Student: The target is a CsbD-like domain-containing protein: MDYLRIKGNWNELKGRAKQEWADLTDDDLLYEEGREDELLGRIQTRTGRTRDEIRDWFDRQLDML

The starting antibody Fv, numbered sequentially along each chain, is: VH: EVQLQQSGAELVKPGSSVKISCKTSGDTFTNYRMNWVKQSHGKSLEWIGNIFSLFDYARYNQKFKGKATLTVDKSSSTAYIQLNSLTSEDSAVYYCARKPIGRKTLRAYAFDYWGQGTTLTVSS VL: DIVMTQSPASLSASVGDTVTITCRASEFIRNSLTWYQQKQGGSPQLLVYAASNLADAVPSRFSGSGSGTQFSLKINRLQPEDFGTYYCQHVSYSSSAFGGGTKLEIK

Structure prediction before any mutation:
Amino acid sequence: MDYLRIKGNWNELKGRAKQEWADLTDDDLLYEEGREDELLGRIQTRTGRTRDEIRDWFDRQLDML
Amino acid sequence: EVQLQQSGAELVKPGSSVKISCKTSGDTFTNYRMNWVKQSHGKSLEWIGNIFSLFDYARYNQKFKGKATLTVDKSSSTAYIQLNSLTSEDSAVYYCARKPIGRKTLRAYAFDYWGQGTTLTVSS
Amino acid sequence: DIVMTQSPASLSASVGDTVTITCRASEFIRNSLTWYQQKQGGSPQLLVYAASNLADAVPSRFSGSGSGTQFSLKINRLQPEDFGTYYCQHVSYSSSAFGGGTKLEIK
């Protein structure tokens, strides 16, 4: 059974994040399993959004994959 | 095989707190949302909330805000529900159940695997 | 919030009967409707997903149908192992609603 895998879909999510927050770079959006908190921190620093706003955004985007 | 193993039954006094665990195996923990469901004796299933394990982000049924707190530990592939200020109304079986992320696969519309349930009894 | 209305609340039937359980959503949910079976002493088990797709190892005497707001679960040639409680559910990434359940008792 072929469920959606986050790692295999990260390029799509990264592209959506750049569209949502134009100041994000590829380095800001580097994804590494187990370092998701560091990823959220980089996005927060670049965008000025709260961590919960960023989490909510990703949660909604993952539903739309 | 995918398995969700919950911690054992709890007998607790009113006013206390309890933390129930749900350990998963057989698939990647961060590819799922973990849901928690309450079933009081002889009654229907009530959705408590879910947690998106990748970013540790919880959503709650309004009825359970302030009562329940959902957390995860990604390193051990374990989800938790903490229940506070317990009363006899909190006596129930509590289930964890996972839901796949996304909506392109039809099975993402379902809780595909459930834990065995944890019986919580709150008595004086 | 979406409300799922399930009927009947209880049902008695004989082995060999055909029974139908219904579930209505308070708003359009397309085919996002799931059925579970819960036997006494056990956890709910996935029976039908996306309105009409049987889960693995579910006997073909079970079938789900419907879309939009009206859904049904049909059990043909009812067997002794089919008694228990059946639940419908709508779920999204942010919320879930269960029907009230249908307790199926074998006469």
């Amino acid at each position: 059974m072929d469920y959606l895998r986050i790692k295999g879909n990260w390029n799509e999510l990264k592209g959506r994040a750049k569209q949502e927050w134009a100041d994000l770079t590829d380095d800001d959006l580097l994804y590494e399993e187990g370092r998701e908190d560091e990823l959220l921190g980089r996005i927060q620093t670049r965008t000025g959004r709260t961590r919960d706003e960023i989490r909510d955004w990703f949660d909604r985007q993952l539903d739309m994959l | 095989e995918v398995q969700l193993q919950q911690s054992g039954a709890e007998l607790v006094k009113p006013g206390s707190s309890v933390k129930i665990s749900c350990k998963t195996s057989g698939d990647t923990f961060t590819n799922y949302r973990m849901n928690w469901v309450k079933q009081s004796h002889g009654k229907s299933l009530e959705w408590i909330g879910n947690i998106f394990s990748l970013f540790d982000y919880a959503r709650y049924n309004q009825k359970f805000k302030g009562k329940a707190t959902l957390t995860v530990d990604k390193s051990s592939s374990t989800a938790y529900i903490q229940l506070n200020s317990l009363t006899s109304e909190d006596s129930a079986v509590y289930y964890c159940a996972r839901k796949p992320i996304g909506r392109k696969t039809l099975r993402a519309y379902a809780f595909d695997y459930w834990g065995q349930g944890t019986t919580l009894t709150v008595s004086s | 919030d979406i409300v799922m209305t399930q009927s009947p609340a209880s049902l008695s039937a004989s082995v060999g009967d055909t029974v139908t359980i219904t579930c209505r959503a308070s708003e359009f949910i397309r085919n996002s409707l799931t059925w579970y079976q819960q036997k006494q002493g056990g956890s709910p088990q996935l029976l039908v997903y996306a309105a009409s797709n049987l889960a693995d190892a579910v006997p073909s005497r079970f079938s789900g149908s419907g879309s939009g707001t009206q859904f049904s679960l049909k059990i043909n040639r009812l067997q002794p192992e089919d008694f228990g409680t059946y639940y419908c559910q709508h779920v999204s990434y942010s919320s879930s609603a269960f029907g009230g359940g249908t307790k199926l008792e074998i006469k």

Tutor: Every structure and binding change here is a computational prediction, with nothing measured.

Student: What does heavy Ile101→Leu do in the first round?

Tutor: Predicted binding is stronger, making this the baseline. Both side chains rest against target Leu4 and Ile6 from CDR-H3. The partners don't change, but leucine branches farther from the backbone and may fit this hydrophobic patch better.

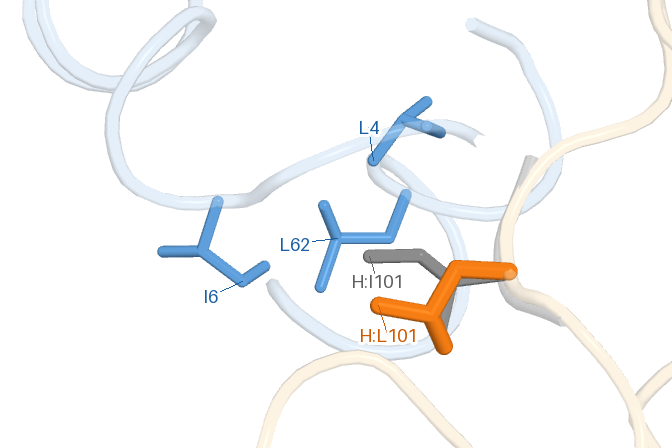
Heavy Ile101→Leu by target Leu4, Ile6 and Leu62, with the old side chain gray, the new orange and the target blue. These views use one predicted model apiece and draw its polar contacts as dashes; the text goes by what most predictions agree on, which may be fewer bonds.

Student: How about heavy Leu106→Asp with heavy Asp112→Leu?

Tutor: Computed binding goes down sharply. Heavy position 106 has no lasting contact either way, but leucine cannot replace heavy Asp112's hydrogen bond to target Tyr3. The pose shifts, and contacts with target Arg5 go too. That lost bond is a plausible cause, though neither mutation is isolated.

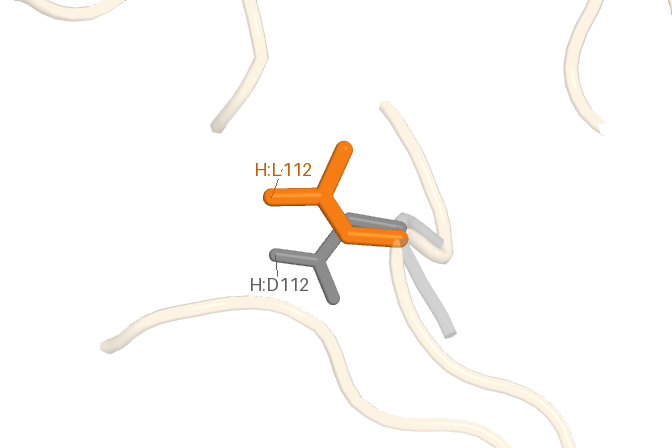
Heavy Asp112→Leu, with the old binder laid onto the new pose.

Student: And heavy Tyr32→Arg with light Tyr93→Leu?

Tutor: The modelled interaction gets weaker. Heavy Arg32 still touches target Tyr3 but lacks tyrosine's hydrogen bond to target Arg5, whose positive charge may repel it. Light Leu93 keeps tyrosine's partners, target Asp59, Arg60 and Asp63. Salt bridges to target Arg5 and Glu36 also disappear. Either mutation could be responsible.

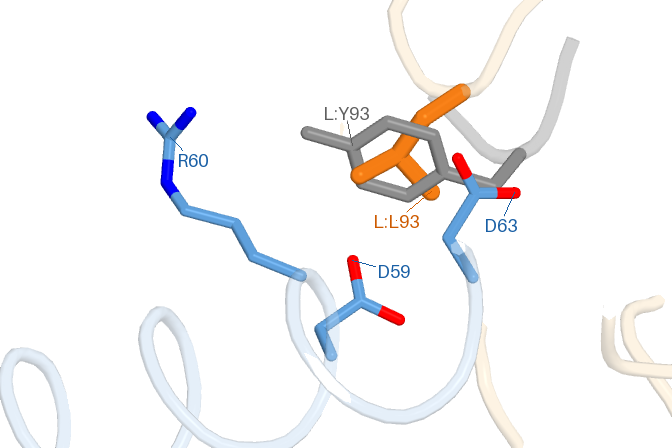
Light Tyr93→Leu beside target Asp59, Arg60 and Asp63.

Student: What happens with heavy Asn31→Phe, in CDR-H1?

Tutor: Predicted binding is reduced. Asparagine lies against target Arg5 and hydrogen-bonds to the backbone of target Ile6. Phenylalanine touches target Asp2 and Ile6, but its ring cannot supply that bond, which may be why the pose moves.

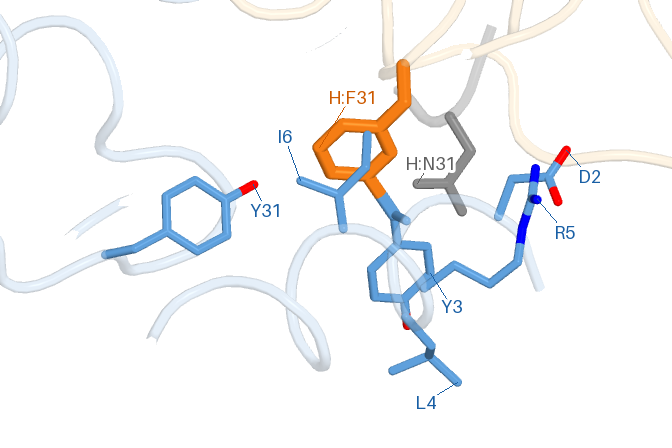
Heavy Asn31→Phe among target Asp2, Arg5 and Ile6.

Student: What about heavy Ala58→Pro?

Tutor: Computed binding goes up, and proline joins the baseline. Neither residue holds a contact with the target, but heavy Phe52 now reaches target Phe58. Proline restricts the backbone, so it may steady CDR-H2 in a useful shape.

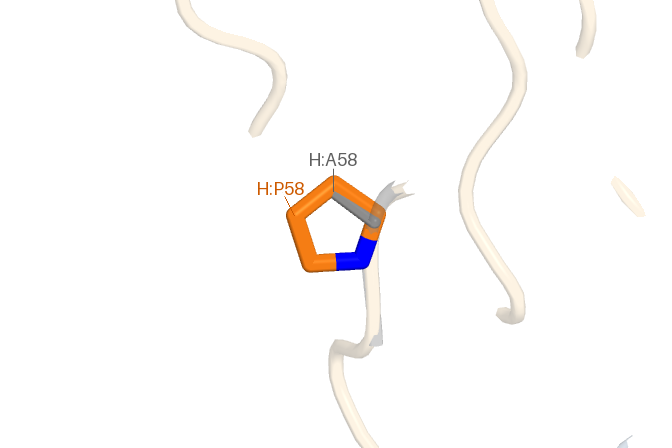
Heavy Ala58→Pro, with no target residue close enough to draw.

Student: Does light Ser94→Lys matter?

Tutor: Predicted binding is essentially unchanged, so serine stays. Neither side chain engages the target from this CDR-L3 position, and the added charge apparently finds no partner.

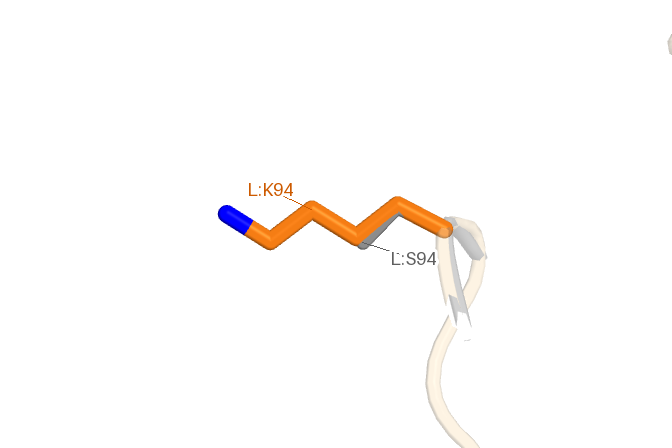
Light Ser94→Lys, with no target residue nearby.

Student: Next is heavy Phe55→Tyr with heavy Gly102→Tyr.

Tutor: That design is predicted to bind much worse, with no reliable placement on the target. In the baseline, heavy Phe55 nestles among target Glu36, Leu39, Leu40 and Phe58, while heavy Gly102 makes a backbone hydrogen bond with target Leu62. Burying a hydroxyl at the first site or crowding the second could each be costly.

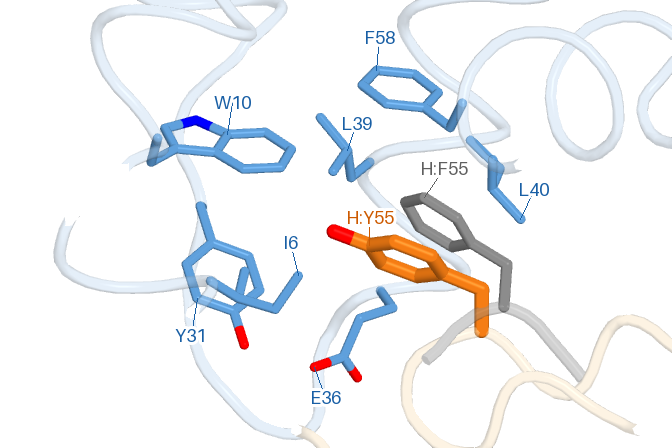
Heavy Phe55→Tyr laid onto the earlier pose, near target Glu36, Leu39, Leu40 and Phe58.

Student: And heavy Phe52→Asp alone?

Tutor: Predicted binding is far weaker, again without a dependable pose. The ring covers target Phe58, Asp59 and Leu62. Aspartate presumably gives up that hydrophobic packing while setting one negative charge beside another.

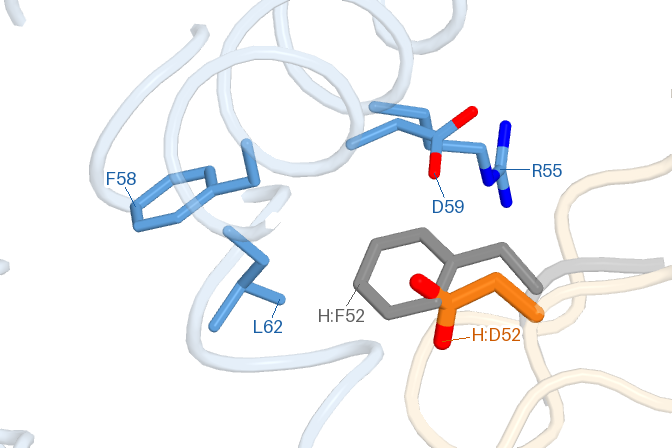
Heavy Phe52→Asp laid onto the earlier pose, near target Phe58, Asp59 and Leu62.

Student: How does heavy Tyr32→Trp fare?

Tutor: Computed binding stays about level, and the baseline keeps tyrosine. Either ring leans on target Tyr3, while heavy Thr105 loses its contacts with target Asp2. The larger ring seems to offer no net advantage.

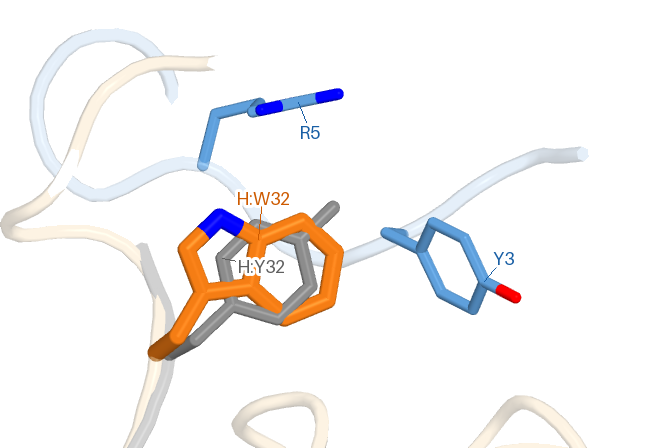
Heavy Tyr32→Trp beside target Tyr3 and Arg5.

Student: What of heavy Phe52→Tyr with light Tyr93→Asp?

Tutor: The modelled interaction gets much weaker, and the binding pose becomes uncertain. Heavy Tyr52 would bring a hydroxyl toward target Phe58 and Leu62, and light Asp93 would replace a ring with an acid near target Asp59 and Asp63. Both look unfavorable, but their effects can't be separated.

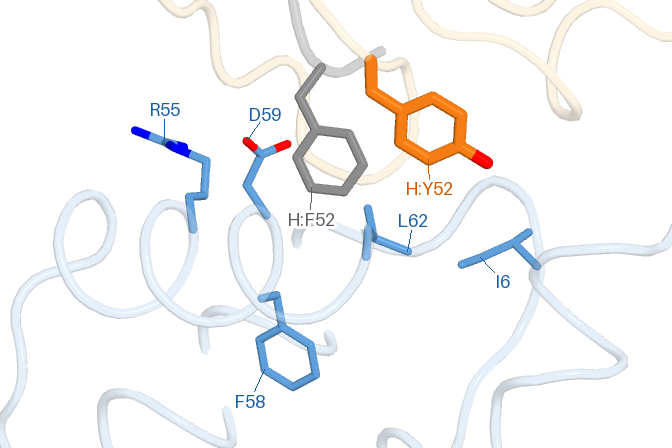
Heavy Phe52→Tyr near target Phe58, Asp59 and Leu62.

Student: And heavy Phe52→Met with light Ser92→Thr?

Tutor: Predicted binding is improved, and both enter the baseline. Methionine keeps the ring's contacts with target Phe58, Asp59 and Leu62, while light position 92 stays off the target. A flexible, nonpolar chain may settle here better than the more polar replacements, though the gain belongs to the pair.

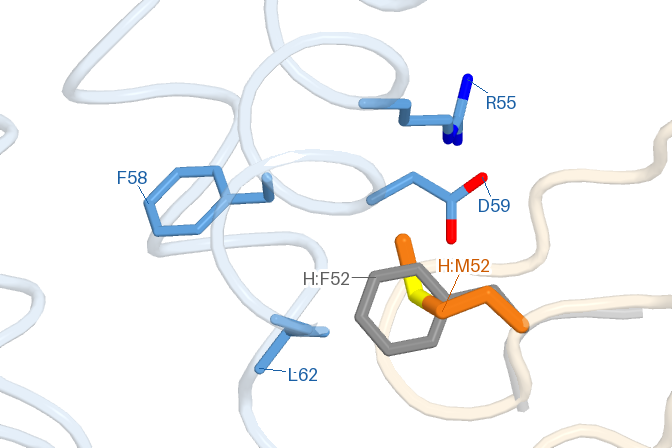
Heavy Phe52→Met against target Phe58, Asp59 and Leu62.

Student: What does heavy Asn31→Phe do on this baseline?

Tutor: Computed binding goes down again. The ring now reaches target Ile6, Trp10, Leu13 and Leu62, but the Arg5 contact and the bond to Ile6's backbone are gone. Heavy Leu54 and Leu101 lose packing too. The new hydrophobic contacts apparently don't repay those losses.

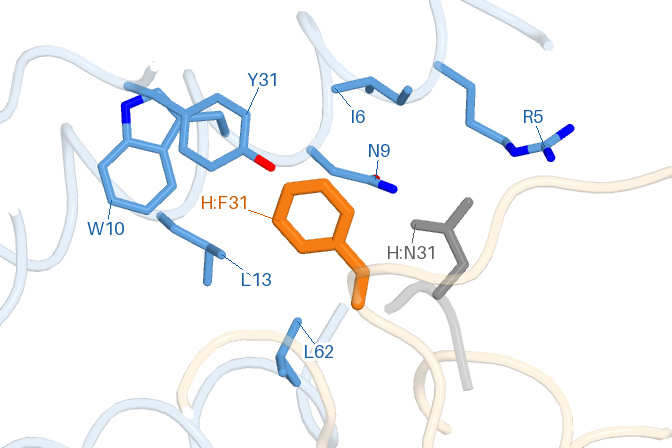
Heavy Asn31→Phe among target Ile6, Trp10, Leu13 and Leu62.

Student: Suppose we take heavy Arg59→Pro with heavy Arg103→Lys?

Tutor: Predicted binding is greatly reduced, and no trustworthy pose emerges. Heavy Arg59 forms salt bridges with target Asp56 and Asp59, which proline cannot do. Heavy Arg103 pairs with target Asp63, touches Met64 and bonds to Leu65's backbone. Lysine keeps the charge, so proline seems the likelier cause, but this round doesn't isolate it.

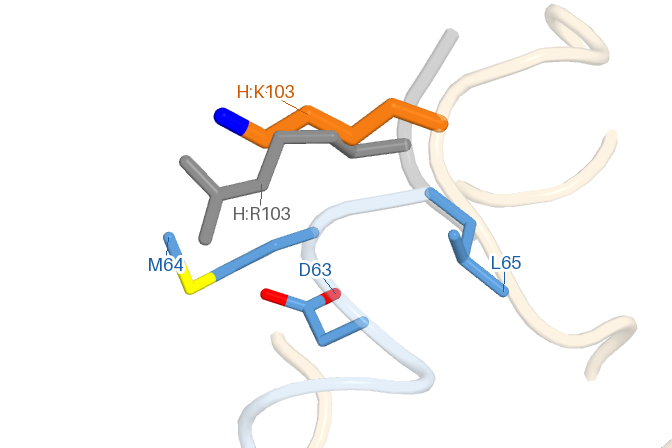
Heavy Arg103→Lys laid onto the earlier pose, by target Asp63, Met64 and Leu65.

Student: How about heavy Asn31→Asp with heavy Ser53→Val?

Tutor: The modelled interaction gets stronger, and both are carried forward. Aspartate, nearly asparagine's shape, preserves the packing on target Arg5 and the bond to Ile6's backbone, and adds a salt bridge with Arg5. Heavy position 53 has no regular target contact before or after. The bridge is an appealing explanation, although valine may contribute indirectly.

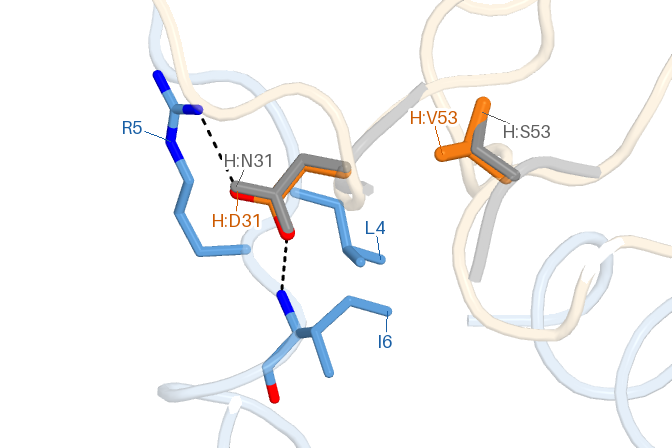
Heavy Asn31→Asp and Ser53→Val, with target Leu4, Arg5 and Ile6.

Student: And heavy Gly102→Thr?

Tutor: It is predicted to bind worse. Threonine touches target Leu65 but gives up glycine's backbone bond with target Leu62. Contacts rearrange elsewhere, with heavy Tyr32 and Pro100 leaving target Tyr3. The loop probably needs glycine's small size or flexibility to make that close approach.

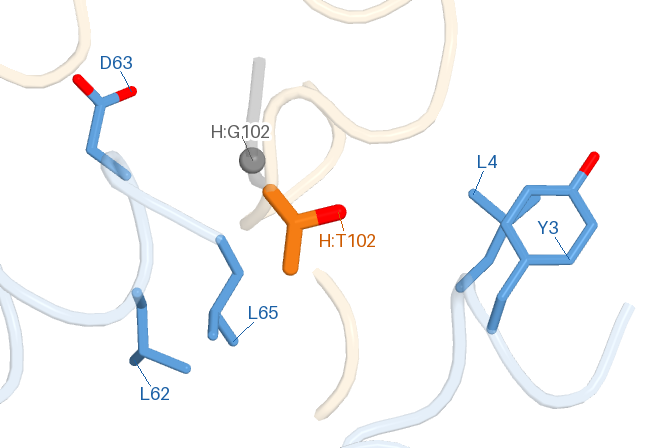
Heavy Gly102→Thr near target Leu62, Asp63 and Leu65.

Student: What comes of heavy Leu106→Tyr?

Tutor: Predicted binding hardly moves, so leucine remains. Although this position is in CDR-H3, neither residue settles against the target, which likely explains the indifference.

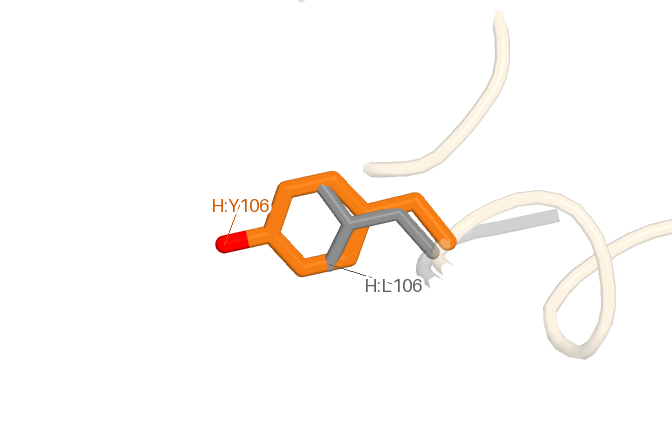
Heavy Leu106→Tyr, with no target residue within drawing range.

Student: And heavy Asp31→Phe with heavy Tyr57→Leu?

Tutor: Computed binding drops steeply. Heavy Phe31 touches target Ile6 and Tyr31 but forfeits the salt bridge and the hydrogen bond. Heavy Leu57 still meets target Arg55 and Asp59, yet lacks tyrosine's hydrogen bond to target Asp56. The pose shifts, perhaps because two loops lose polar anchors at once.

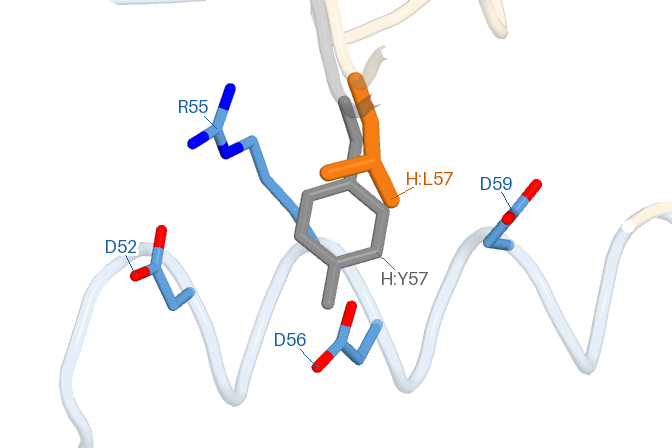
Heavy Tyr57→Leu beside target Arg55, Asp56 and Asp59.

Student: What about heavy Asp31→Phe with heavy Thr105→Gly?

Tutor: Predicted binding is weaker. Phenylalanine keeps only the packing on target Ile6, and glycine loses threonine's faint contact with target Asp2 and Tyr3. Given the earlier rounds, the ring is the likelier cause, though glycine may add to it.

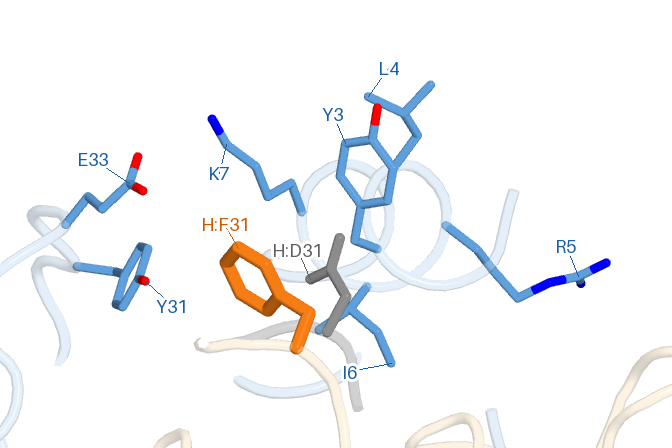
Heavy Asp31→Phe near target Arg5, Ile6 and Tyr31.

Student: Which design comes out best?

Tutor: The one carrying heavy Asn31→Asp, Phe52→Met, Ser53→Val, Ala58→Pro and Ile101→Leu, plus light Ser92→Thr. It is predicted to bind far better than the start, with a confidently modelled interface: VH: EVQLQQSGAELVKPGSSVKISCKTSGDTFTDYRMNWVKQSHGKSLEWIGNIMVLFDYPRYNQKFKGKATLTVDKSSSTAYIQLNSLTSEDSAVYYCARKPLGRKTLRAYAFDYWGQGTTLTVSS VL: DIVMTQSPASLSASVGDTVTITCRASEFIRNSLTWYQQKQGGSPQLLVYAASNLADAVPSRFSGSGSGTQFSLKINRLQPEDFGTYYCQHVTYSSSAFGGGTKLEIK

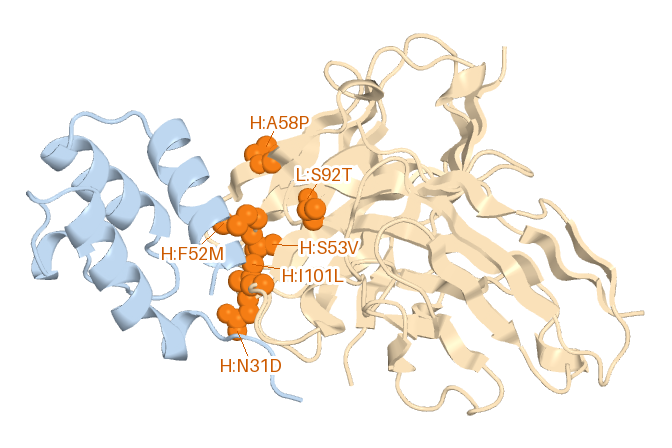
The final complex, target pale blue and binder pale orange, with changed side chains as orange spheres.

Student: So what does this target want from a binder?

Tutor: The predictions favor a nonpolar core ringed by matched polar groups, mostly from the heavy chain. Heavy Met52, Leu54, Phe55 and Leu101 cover target Leu4, Ile6, Trp10, Leu39, Leu40, Phe58 and Leu62. Around them, acidic heavy Asp27 and Asp31 meet target Arg5, while basic heavy Arg33, Arg59 and Arg103 meet target Asp56, Asp59 and Asp63.

They also favor keeping the hydrogen bonds from heavy Tyr57 to target Asp56 and heavy Asp112 to target Tyr3, and rings at heavy 32 and light 93, though these were lost only in paired mutations. For loop shape, they prefer proline at heavy 58 and glycine at heavy 102.

The clearest things to avoid are phenylalanine at heavy 31, an acid at heavy 52 and added bulk at heavy 102. Trading a well-placed hydrogen bond or salt bridge for hydrophobic surface repeatedly accompanies weaker predicted binding.